Mutating a minibinder against a Blastomonas DinB-like protein

The target was a DinB-like domain-containing protein from unclassified Blastomonas.

Target sequence: MSRQFDTALALARYHLDTLEDAHCLWRPTERGPHVWHQEDGWRADWPEDESYAAGSPSIGWLCWHMLYWWSMALDHNFGDGALDRHGVIWPGSAEGFRAEFDRLTHAWQTVLADLQRRPDLAQEPVHWPVPGRNRADLAAWVNLELVKNAAEIGVLRFLYASEAEHDRITRAD

Starting binder: HISEEELEEQQQIFDLQLRLNDALELFFNGNKEESRQLFREVFREALKSGYYQLAGSVLAVYASLRYMDEEN

All structures and effects on binding were computed, not measured.

Round 1 tried L18F in the binder's first helix, where leucine rested against the target's D137. Once the mutation was made, the predicted interaction was undermined, and the starting design remained the current lead. The variant could not be placed reliably on the target, so its contacts were unknown. The ring may have been too bulky.

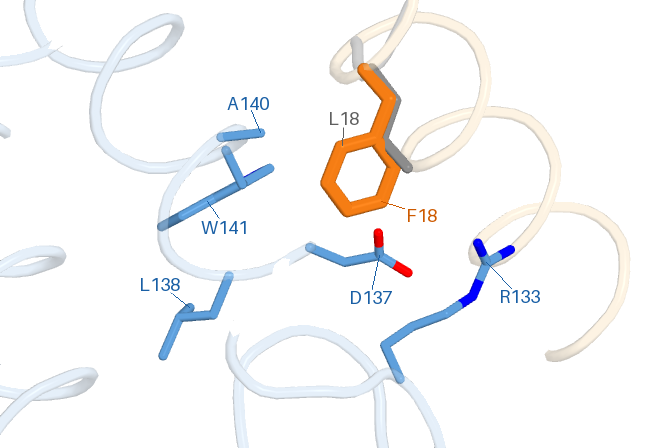
L18F laid onto the earlier design's pose, with the old side chain gray, the new one orange, and target residues including D137, A140 and W141 blue. Here and below, any dashes link polar atoms that lie close in one sampled model; the text follows the consensus of the predictions, so the two can differ.

Round 2 made L20M, replacing a first-helix leucine that touched the target's L144. This binder was expected to bind about as avidly as the current lead, which was retained. Its placement was uncertain, though methionine is plausibly a similar hydrophobic partner.

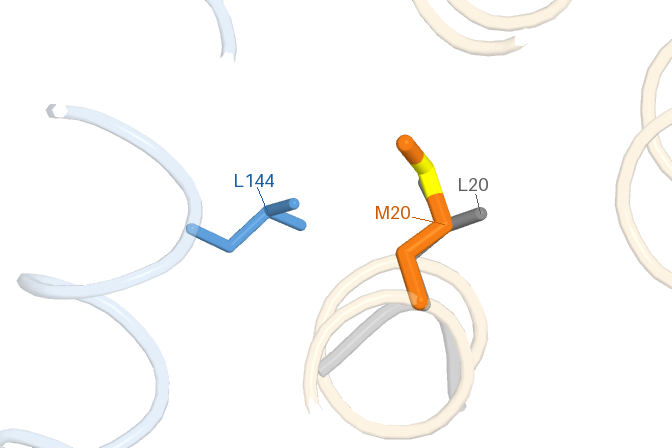
L20M beside the target's L144.

Round 3 tested S57R in the third helix, where serine lay against the target's K148 and hydrogen-bonded to its E152. On this prediction, the mutation would make binding weaker. No dependable pose emerged. Arginine might have paired with E152, but perhaps brought too much bulk and positive charge near K148.

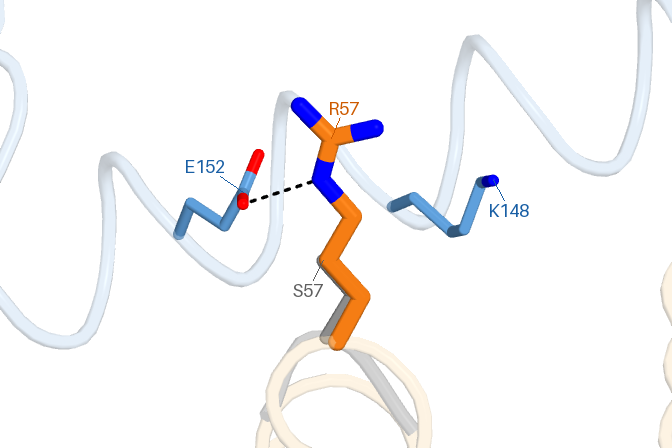
S57R with the target's K148 and E152.

Round 4 tried D15Y at a first-helix aspartate that formed a salt bridge with the target's R133. Introducing it gave a decline in predicted binding. The new contacts were unresolved, but neutral tyrosine cannot replace a charge pair, a likely reason for the loss.

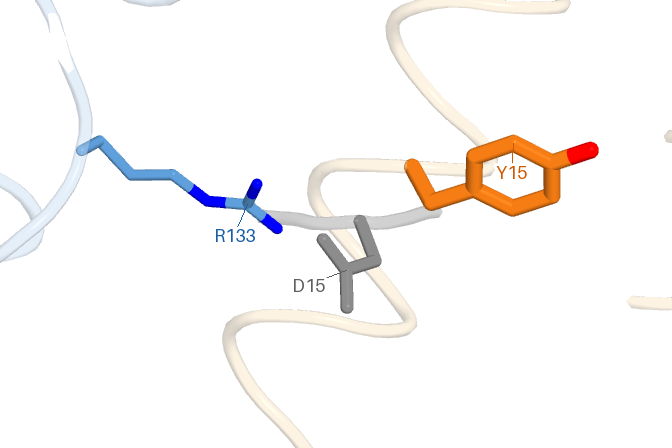
D15Y beside the target's R133.

Round 5 returned to the binder leucine facing the target's D137, with L18K. Once lysine was in the sequence, computed affinity was lower. The complex was too uncertain to interpret, but an opposite charge near D137 apparently did not compensate for losing leucine.

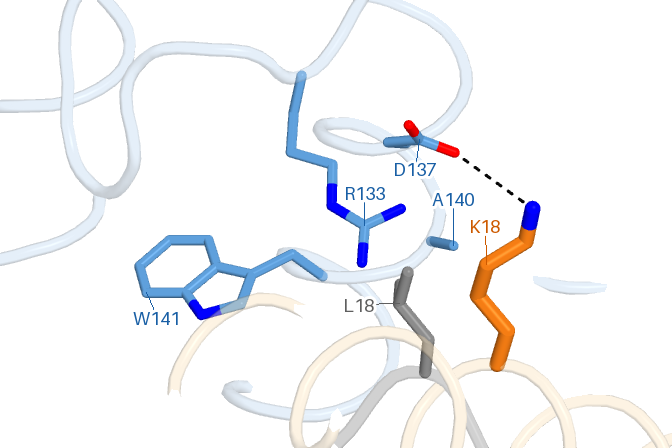
L18K among the target's R133, D137, A140 and W141.

Round 6 made Q11F in the first helix, where glutamine touched the target's V130 and hydrogen-bonded with its R133. Relative to the current lead, the variant was predicted to bind worse. It had no trustworthy pose, although the loss of a hydrogen-bonding side chain was a plausible cause.

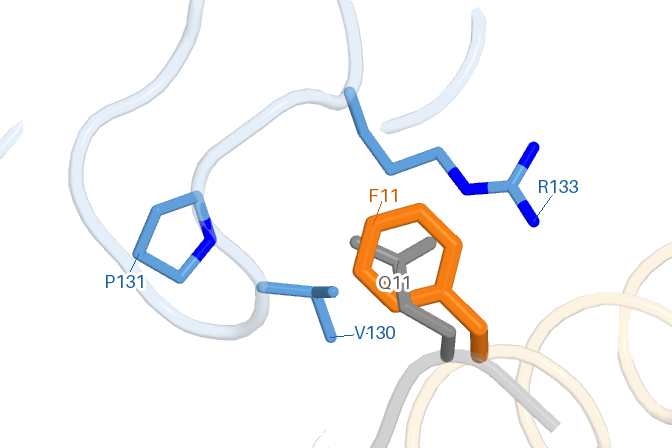
Q11F with the target's V130, P131 and R133.

Round 7 tested A60V at a third-helix alanine resting on the target's A151. With the mutation made, the modelled interaction was roughly preserved, and the current lead stood. Valine reached the target's E152 as well as A151. Binder S57 lost its hydrogen bond to E152, while binder Q11 gained one to the target's P131 backbone, so the changes may have cancelled.

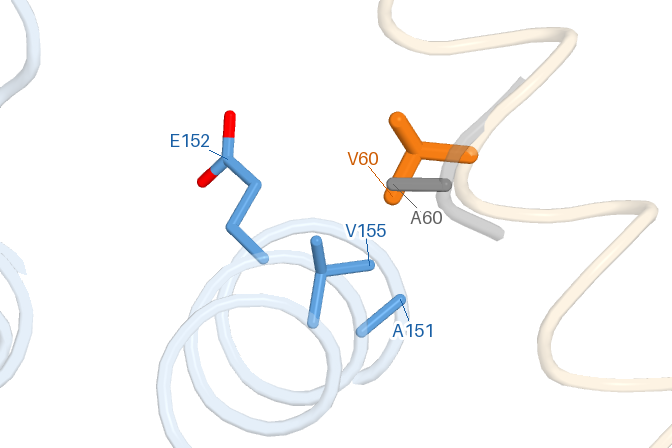
A60V with the target's A151, E152 and V155.

Round 8 revisited the binder leucine touching the target's L144, with L20Y. This binder was expected to bind less avidly than the current lead. Its contacts could not be assigned. Since methionine had been tolerated, the site may suit a nonpolar chain better than a rigid ring with a polar tip.

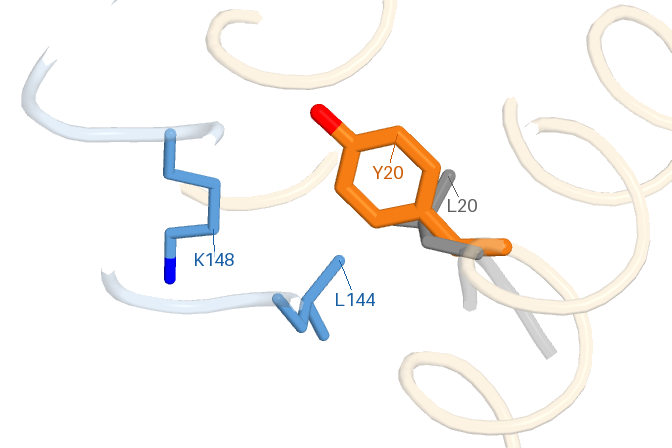
L20Y with the target's L144 and K148.

Round 9 tried M68F in the third helix, where methionine met the target's L11. On this prediction, binding would be essentially no different, and the mutation was not kept. Phenylalanine touched the target's A10, L11 and Y14, and binder Y67 gained a hydrogen bond to Y14. The extra contacts brought no evident benefit.

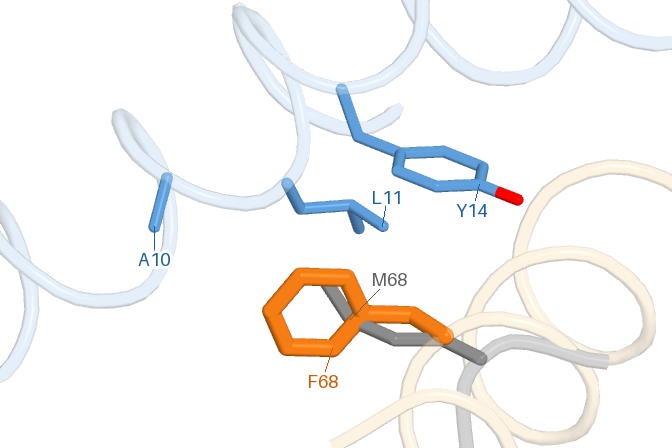
M68F with the target's A10, L11 and Y14.

Round 10 made L18Q, again replacing the leucine against the target's D137. What followed was a decline in predicted binding, with no reliable placement. Aromatic, charged and neutral polar replacements had all fared worse, suggesting that both leucine's shape and its hydrophobicity mattered.

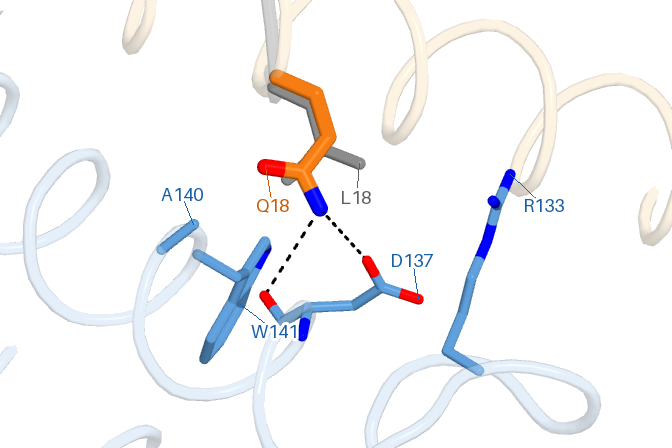
L18Q among the target's R133, D137, A140 and W141.

Round 11 tested Q17K in the first helix. Glutamine hydrogen-bonded to the target's W141 and E145 and lay against W141 and L144. Once lysine was in the sequence, computed affinity was far higher, and this variant became the current lead.

Lysine lay along the target's W141, L144 and E145, trading the hydrogen bonds for a salt bridge to E145. Its hydrocarbon stem probably preserved the packing while its charged tip supplied an attraction that outweighed repulsion from the target's nearby K148. Other gains may have helped: binder L7 met the target's P131, binder Q11 hydrogen-bonded to that proline's backbone, and binder L18 reached W141.

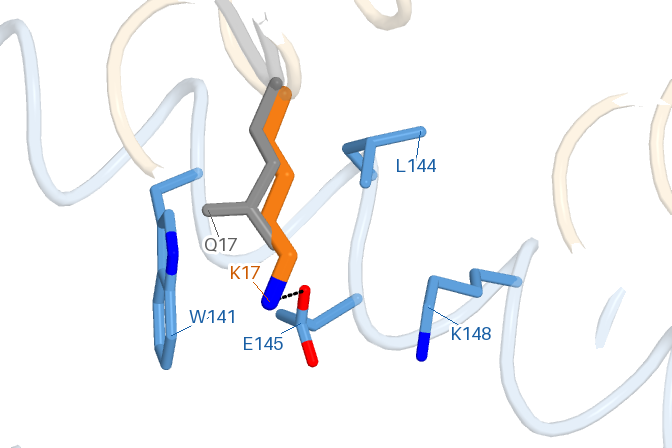
Q17K with the target's W141, L144, E145 and K148.

Round 12 added S64D in the third helix, where serine hydrogen-bonded to the target's H15. Relative to the current lead, the variant was predicted to bind better, and S64D was carried forward with Q17K. Aspartate kept the hydrogen bond and nestled against the target's H15 and A151, while binder Y67 picked up contact with the target's Y14. A carboxylate may be a stronger partner for histidine than a hydroxyl is.

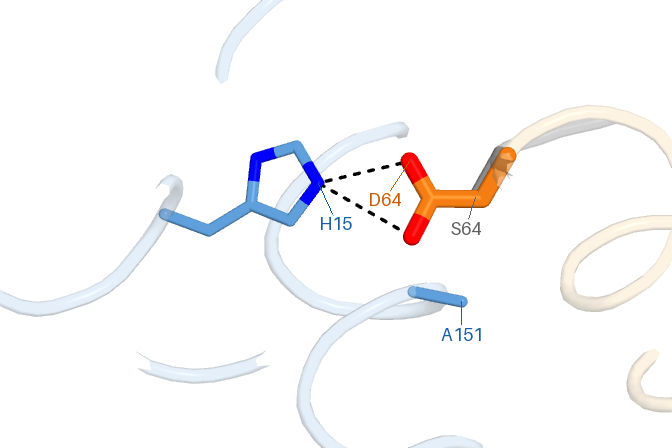
S64D with the target's H15 and A151.

Round 13 tried N21M at a first-helix asparagine that touched the target's A140. Once the mutation was made, the predicted interaction was severely undermined, so asparagine stayed. Methionine reached the target's Q4, A140, N143 and L144, but binder L7 lost the target's P131 and binder L24 lost L144. The longer, nonpolar side chain may have suited Q4 and N143 poorly and disturbed how the helix sat.

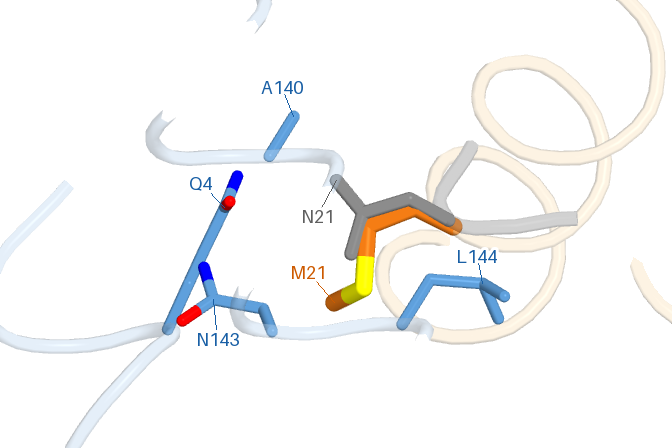
N21M among the target's Q4, A140, N143 and L144.

Round 14 made L65I at a third-helix leucine that only grazed the target's L11. This binder was expected to bind more avidly than the current lead, and replaced it. Isoleucine was just as marginal a partner for L11, while binder L24 and Y67 lost contact with the target's L144 and F158, respectively. The contacts did not explain the gain.

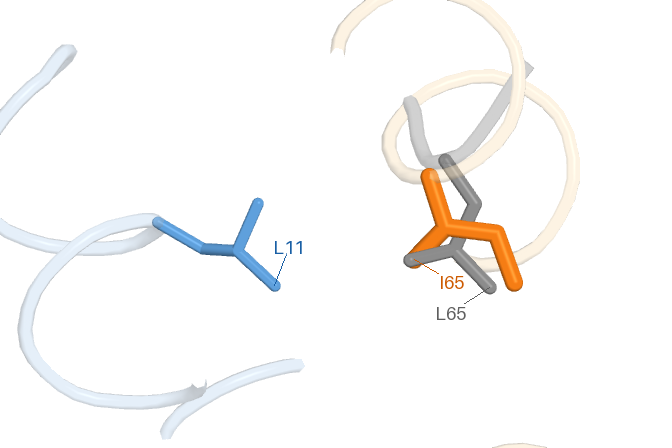
L65I near the target's L11.

Round 15 tested I2P in the binder's N-terminal loop, where isoleucine had no consistent contact with the target. Introducing proline gave a decline in predicted binding, and it was dropped. It made no lasting contact either, so the interface offered no explanation.

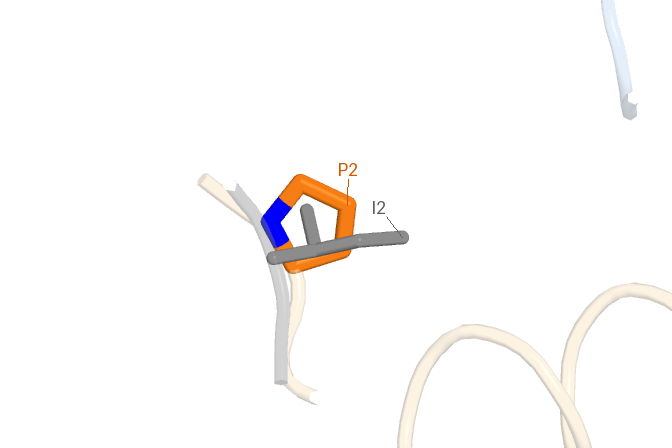
I2P, with no target residue close enough to be drawn.

The best design overall carried Q17K, S64D and L65I, and was predicted to bind far better than the start.

Final binder: HISEEELEEQQQIFDLKLRLNDALELFFNGNKEESRQLFREVFREALKSGYYQLAGSVLAVYADIRYMDEEN

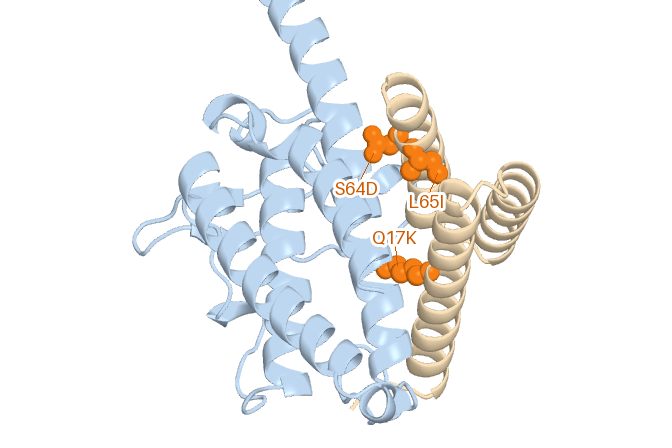
The final complex, with the target pale blue, the binder pale orange and the side chains changed by Q17K, S64D and L65I as orange spheres.

On the binder's first helix, the predictions favored lysine at 17 above all, lying across the target's W141 and L144 and pairing with its E145. They also favored keeping glutamine at 11 and aspartate at 15 for the target's R133, leucine at 18, and leucine or methionine at 20. Position 21 did better with small, polar asparagine, which hydrogen-bonded to the target's Q4 and N143 in the final model. Binder F14 covered a broad target patch including V130 and W141, but was never varied.

On the third helix, the predictions favored serine at 57 for the target's E152, aspartate at 64 for its H15, and isoleucine at 65. Alanine or valine served at 60, and methionine or phenylalanine at 68. They argued against the aromatic replacements tried at binder positions 11, 15, 18 and 20, and against lysine or glutamine at 18, methionine at 21, arginine at 57 and proline at 2.